Interface substitutions in a minibinder against a bacterial methyltransferase DNA binding domain protein

The target was a bacterial methylated-DNA-[protein]-cysteine S-methyltransferase DNA binding domain-containing protein, modelled with the sequence: MQPFTRAVIEQIKSIPPGKVMTYGGVAAAAGSPRAARQVVRILHSMSAKYELPWHRVVNAKGEIALHDDESRFLQQSLLEDEGVEIGIGGRIDLAVYGI

The starting design was a 94-residue minibinder: SGSRLLEAMVKIGRGELPREEAKRRLVDLVRNDAEGRRRAIKSFPNYPHRQFLRHFFKHMRRAKTEEEVEELFDILAKMAKRHLPVVEEVFRAN

Backbone model:
Amino acid sequence: MQPFTRAVIEQIKSIPPGKVMTYGGVAAAAGSPRAARQVVRILHSMSAKYELPWHRVVNAKGEIALHDDESRFLQQSLLEDEGVEIGIGGRIDLAVYGI
Amino acid sequence: SGSRLLEAMVKIGRGELPREEAKRRLVDLVRNDAEGRRRAIKSFPNYPHRQFLRHFFKHMRRAKTEEEVEELFDILAKMAKRHLPVVEEVFRAN
Repeated sequence: MQPFTRAVIEQIKSIPPGKVMTYGGVAAAAGSPRAARQVVRILHSMSAKYELPWHRVVNAKGEIALHDDESRFLQQSLLEDEGVEIGIGGRIDLAVYGI
Repeated sequence: SGSRLLEAMVKIGRGELPREEAKRRLVDLVRNDAEGRRRAIKSFPNYPHRQFLRHFFKHMRRAKTEEEVEELFDILAKMAKRHLPVVEEVFRAN
């Protein structure tokens, strides 16, 4: 496993319930601030294997990444169960919930 | 097969039922067939499909308005169509 990939996995695992990080924030914390797209790929390929809290990672606007309705529904439901308020347009207040 | 809930999901994914009949059947089975819900959750192969079903069933059982039911039905129908081979395999196994 590449060092960056390991660092991304560790960073995502550390996001506490009720908090979120952006894809760019995860990339920066893992040592490569410009690698947000690689974070997206790691989440896509490794979330099931490592049981990652993928639902706690959002885009730079605090929006749920929407590739399909079932994944959007699940991410929103998981965050709401953790006490995250999701506003109009699926936007999360990063000043309140971001880390 | 034995599971009416899984059969309904297959038929919804295949588009074999008129929409209003499919919706009524899904709502009735999700609300009233606890064994069907448990078998569906248990039988789907992995995270996140199992998590999706658990949360979907919770929301459908709690839905109070026709708008909520319509929205949840559309989410399930899209999932069943997108993942039809998986839904069919789970149904055949149960």

The site on the target comprised helical residues S47, A48, D69, E70, F73, L74, S77, L78 and D81, and loop residues E51, L52, W54, H55 and D68. Its hydrophobic patch of F73, L74 and L78 was flanked by the acidic run D68 to E70 and by D81. The binder faced it with helices 4 and 5.

Nothing was measured in a laboratory; all structures and effects came from computational prediction. Each design was made from, and compared with, the best one so far, called the reference, which was initially the starting design.

The first design carried F52L in helix 4, where the phenylalanine had rested against target E70 and F73. The variant was predicted to bind worse. It could not be placed reliably on the target, so its contacts were unknown. Leucine may have lacked the broad, flat surface that lets one aromatic ring settle against another.

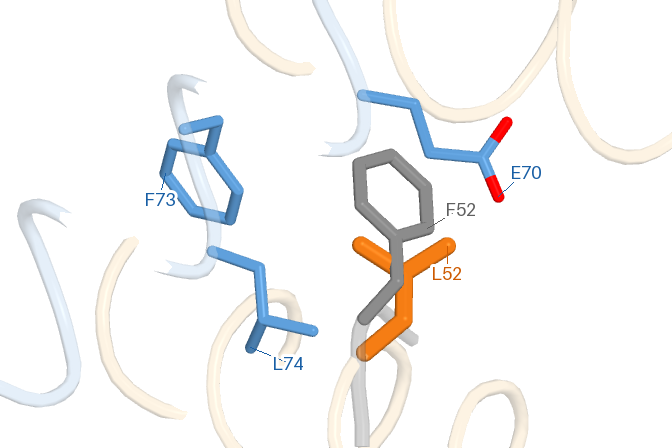
Binder substitution F52L is shown with the old side chain in gray, the new one in orange, and target E70, F73 and L74 in blue. Dashes in these pictures mark polar contacts in a single prediction; only those that persist from model to model count as bonds in the text.

Q51R, F52P and R82S were made together. Binder Q51 had touched target L74, F52 had touched E70 and F73, and R82 had lain against D68 while forming a salt bridge with E70. The computed verdict was reduced binding, and no dependable arrangement of the complex emerged. Proline could have distorted helix 4, and serine removed a charge suited to the acidic run, but the effects could not be separated.

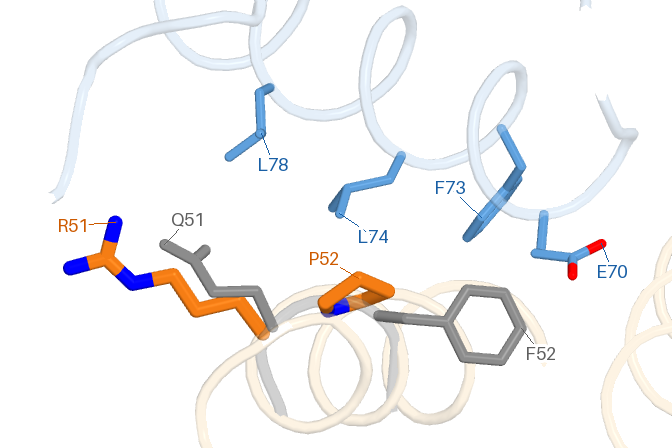
F52P and Q51R are laid onto the reference pose beside target E70, F73, L74 and L78.

F52W, R82Y and H83A replaced binder residues that all met target E70, through packing, a salt bridge and a hydrogen bond, respectively. With these substitutions, predicted affinity fell. The binding geometry was uncertain, although either the loss of polar partners for the glutamate or crowding by tryptophan was a plausible cause.

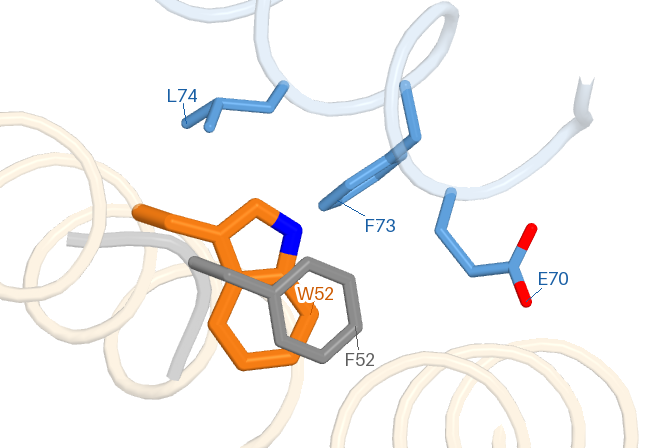
F52W is shown with target E70, F73 and L74.

The next design combined P48K, L72Y and I75S. Binder P48 had only grazed target L74, whereas L72 and I75 in helix 5 had both leaned on target F73. This variant bound worse in the prediction, and its position on the target was unresolved. A larger ring beside a small polar residue may have spoiled the hydrophobic fit around F73, though P48K could also have contributed.

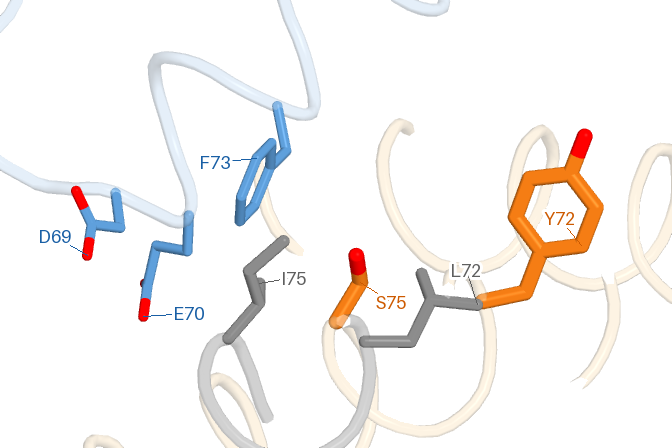
I75S and L72Y are shown with target D69, E70 and F73.

H59S, I75F and R82H altered H59 and I75, both neighbours of target F73, along with the arginine paired with target E70. The predicted result was weaker binding. No trustworthy contacts could be read from the model. A reshaped surface around F73 and the replacement of arginine by a shorter, mostly neutral histidine were both possible explanations.

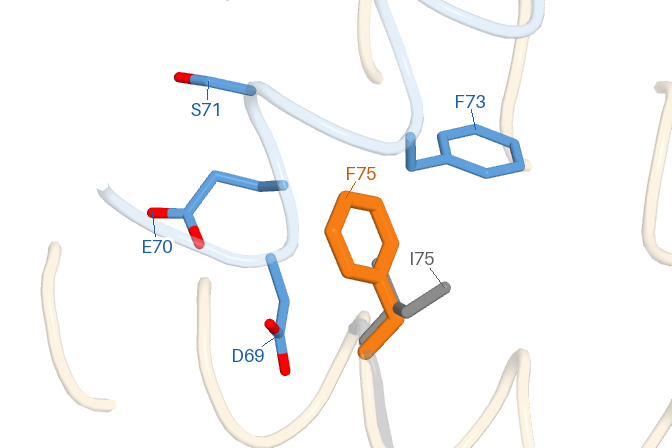
I75F is laid onto the reference pose beside target D69, E70, S71 and F73.

R82Q changed only the helix 5 arginine that had touched target D68 and formed a salt bridge with E70. With R82Q, the expected affinity for the target dropped, and the binder had no well-defined placement. Glutamine can donate hydrogen bonds but is shorter and uncharged, which suggested that this position needed the charge or reach of arginine, in keeping with the earlier designs that replaced it.

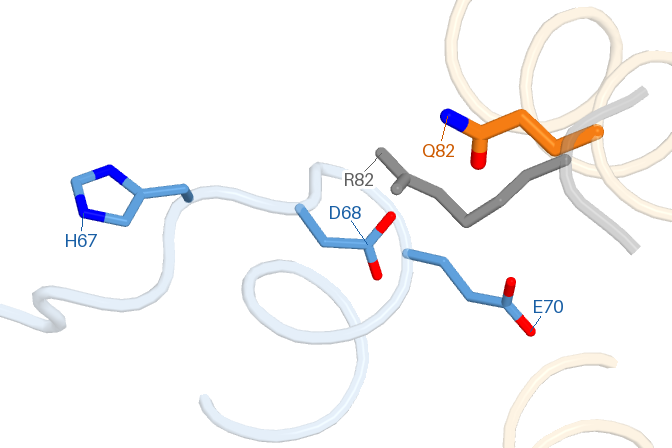
R82Q is shown with target H67, D68 and E70.

H59I put a branched aliphatic residue in helix 4, where histidine had contacted target F73. For this variant, the modelled interface was weaker. Its geometry was too uncertain to interpret, but added hydrophobicity near F73 apparently did not compensate for losing the shape or polarity of histidine.

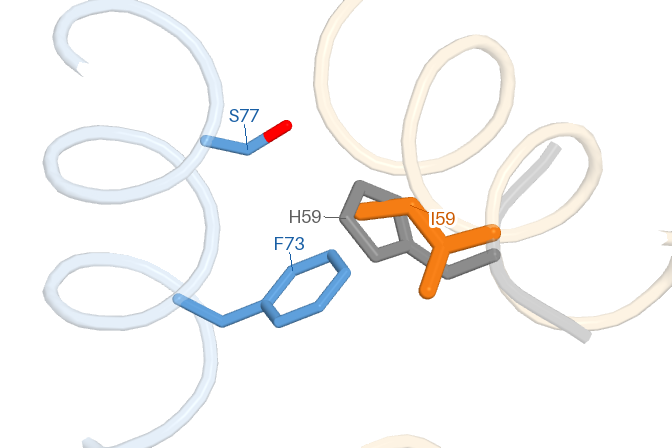
H59I is shown with target F73 and S77.

Q51G removed the helix 4 side chain that had lain against target L74. The verdict on Q51G was reduced predicted binding, without a reliable model of the complex. Glycine offers no side chain for packing and tends to destabilize helices, and either property could have mattered.

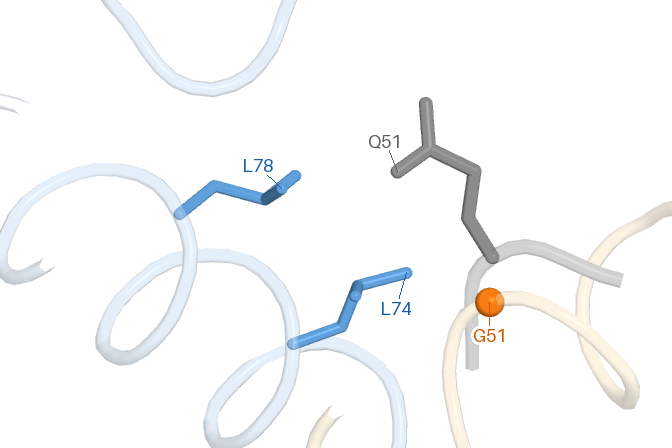
Q51G is shown with target L74 and L78.

F56H replaced a helix 4 phenylalanine that made only marginal contact with target F73. With F56H, computed affinity fell, and the binder's placement became doubtful. So slight a contact did not explain the result. The phenylalanine may have supported the binder's own packing in a way that the more polar histidine could not.

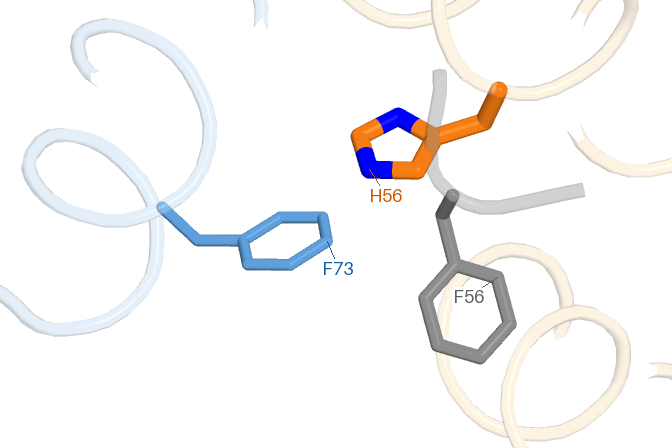
F56H is shown with target F73.

H55Q changed the helix 4 histidine that had sat against target L74, S77 and L78 and hydrogen-bonded to S77. The variant was predicted to bind far better and became the reference. Q55 kept those contacts, added packing against target F73 and formed a hydrogen bond with D81. Its flexible side chain probably followed the hydrophobic patch more closely while bringing the amide to the polar edge. Elsewhere, binder Y47 gained contact with target E51, binder P48 met target A48, and binder R50 formed a salt bridge with E51. Binder K78 lost its packing against target D69, and H83 its hydrogen bond to target E70, suggesting that the whole binder had settled differently.

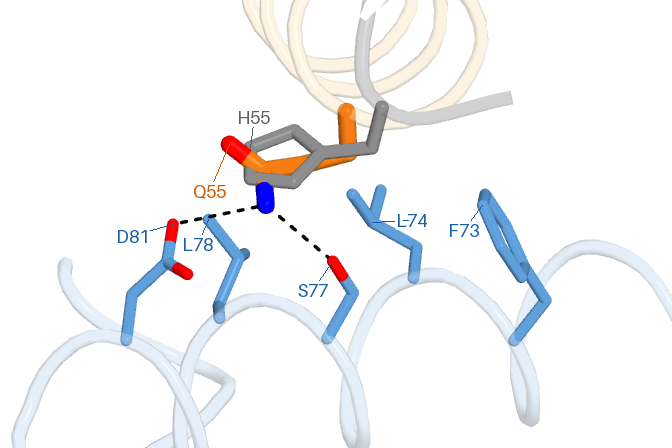
H55Q is shown with target F73, L74, S77, L78 and D81.

K58R, K78R and M79Q were introduced with Q55 in place. Binder K58 and K78 had formed salt bridges with target D81 and D69, respectively, and M79 had rested on target E70. The computed verdict was reduced binding. Both salt bridges survived, R78 added another to E70, and Q79 still touched E70, but binder H59 lost a hydrogen bond that it made to target S77 in the reference. That loss, or the greater polarity at position 79, may have outweighed the added charge pairing.

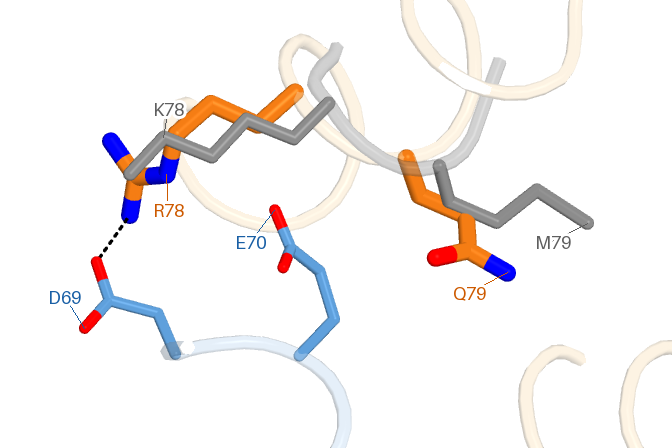
K78R and M79Q are shown with target D69 and E70.

H59N replaced the histidine that now touched target F73 and S77 and hydrogen-bonded to S77. Predicted affinity stayed about where it was, and the substitution was not carried forward. N59 retained the F73 contact and the hydrogen bond. Binder F56 gained packing against F73 and R82 a salt bridge with target D68, while I75 lost contact with target E70. A compact polar side chain seemed sufficient here, although isoleucine and serine had been tried only before H55Q.

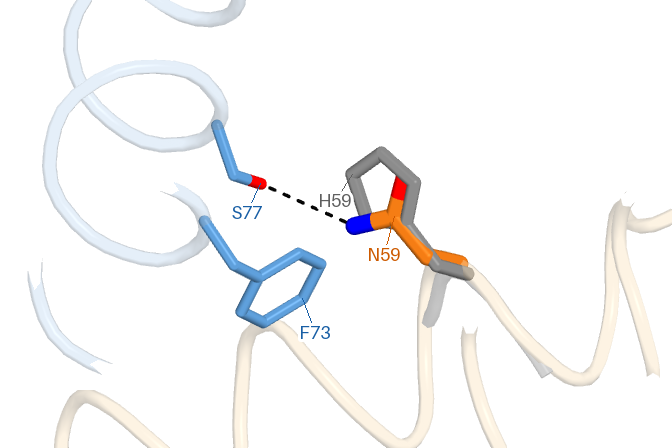
H59N is shown with target F73 and S77.

Y47A, Q55L and R82I were then combined. Binder Y47 had touched target E51, Q55 had spanned the hydrophobic patch while bonding to target S77 and D81, and R82 had engaged target D68 and E70. The variant was predicted to bind far worse and could not be positioned with confidence. None of the new side chains could form hydrogen bonds or salt bridges, which probably suited this acidic site poorly, but no single substitution could be blamed.

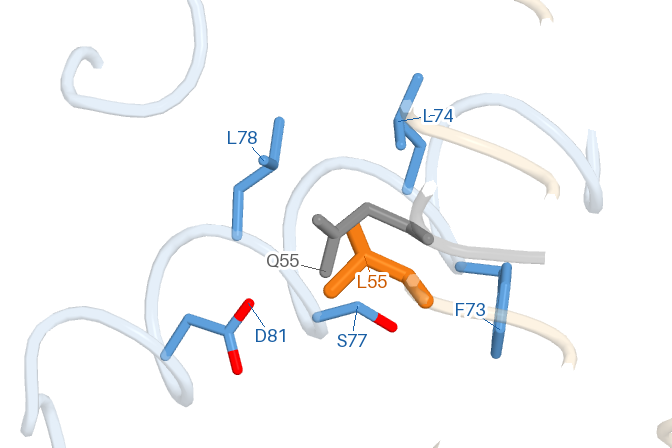
Q55L is shown with target F73, L74, S77, L78 and D81.

Another design carried K58R, I75F and M79Y. Binder K58 had paired with target D81, I75 had contacted target E70 and F73, and M79 had contacted E70. The verdict was a large reduction in predicted binding. The new residues kept these contacts, F75 also reached target D69, and binder R62 and R82 gained salt bridges with target D81 and D68, respectively. Binder Q55, however, lost contact with F73. The added bulk in helix 5 may have disturbed the central fit, though the contacts alone did not explain so large an effect.

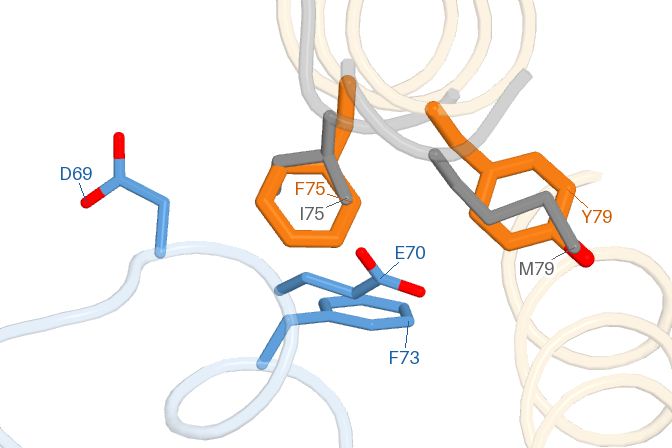
I75F and M79Y are shown with target D69, E70 and F73.

F44H, P48L and M79F were made together. Binder F44 lay in a loop without persistent target contact, P48 had touched target A48, and M79 had touched target E70. With these substitutions, predicted affinity rose greatly, and the design became the reference. H44 made no steady contact either, L48 covered target S47 as well as A48, and F79 lay against E70. Binder F56 gained packing against target F73, R82 gained a salt bridge with D68, and H83 recovered its hydrogen bond to E70, while I75 lost its E70 contact. Leucine may have extended the interface or regularized helix 4, and phenylalanine may have seated helix 5 better, but the contributions were not isolated.

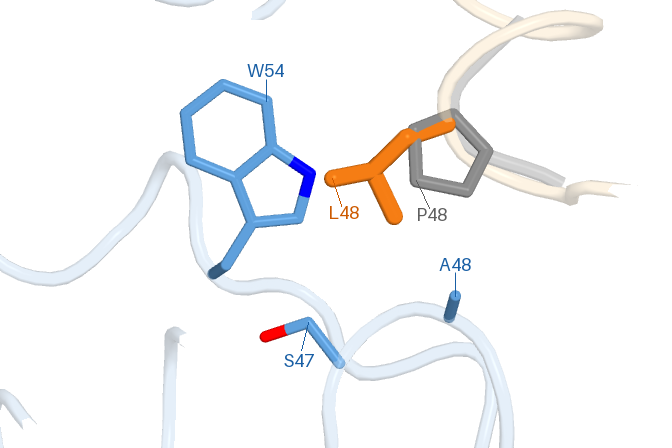
P48L is shown with target S47, A48 and W54.

Y47H, L48W and Q51L altered helix 4 of this reference. Binder Y47 had touched target A48 and E51, L48 had touched target S47 and A48, and Q51 had contacted target L74 and hydrogen-bonded to W54. The variant was predicted to bind worse and was not kept. H47 retained only the E51 contact, W48 moved to target W54, E70, S71 and L74, and L51 met L74 and L78 without the hydrogen bond. Binder K78 and F79 gained contacts with E70, but R50 lost its salt bridge to target E51, R82 its bridge to D68, and H83 its bond to E70. The new packing apparently did not repay these polar losses.

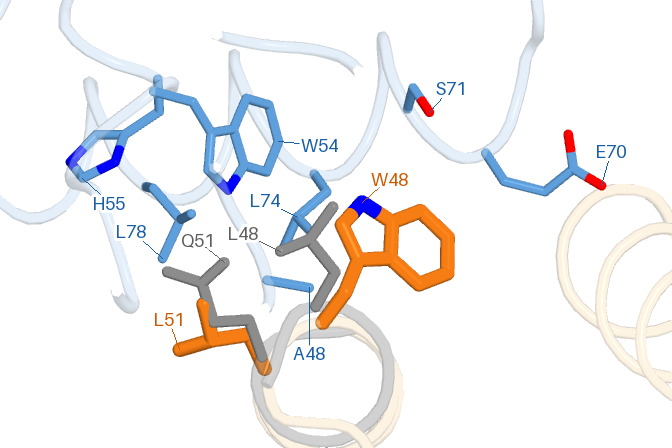
L48W and Q51L are shown with target A48, W54, H55, E70, S71, L74 and L78.

The best design overall carried F44H, P48L, H55Q and M79F, had a confidently modelled interface, and was predicted to bind far better than the starting design. Its sequence was: SGSRLLEAMVKIGRGELPREEAKRRLVDLVRNDAEGRRRAIKSHPNYLHRQFLRQFFKHMRRAKTEEEVEELFDILAKFAKRHLPVVEEVFRAN

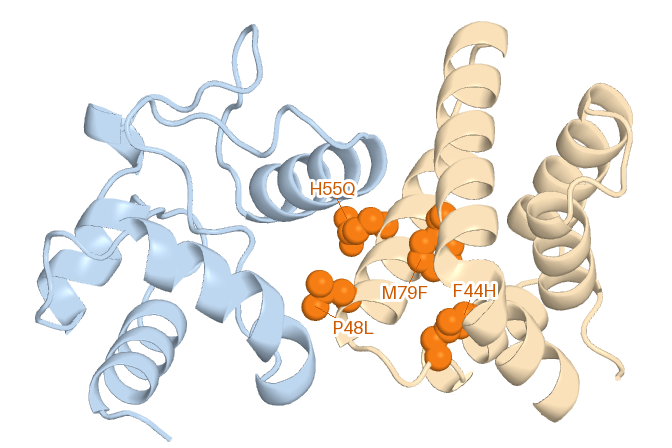
The whole final complex is shown with the target in pale blue, the binder in pale orange, and side chains that differ from the start as orange spheres.

The predictions favored a binder that covered the target's hydrophobic patch while satisfying the polar groups around it. The clearest gain came from glutamine at binder position 55, which lay across target F73, L74 and L78 and bonded to S77 and D81. Target F73 was surrounded by hydrophobic binder residues F52, F56, L72 and I75, with histidine or asparagine at 59 also bonding to S77. Binder Q51 linked target L74 and W54. Around the rim, binder R50, K58, K78 and R82 paired with target E51, D81, D69 and D68/E70, respectively, and H83 bonded to E70; of these, only R82 was tested alone. Leucine at binder position 48 and phenylalanine at 79 were favored as a set with H44.

The predictions argued against leucine at binder position 52, histidine at 56, glycine at 51, isoleucine at 59 and loss of arginine at 82. Phenylalanine at 75, arginine at 58 and leucine at 51 or 55 appeared only in unfavorable combinations, so the evidence against each was weaker. Added bulk or salt bridges did not by themselves ensure better predicted binding, which appeared to depend on keeping close packing around target F73 together with the surrounding polar bonds.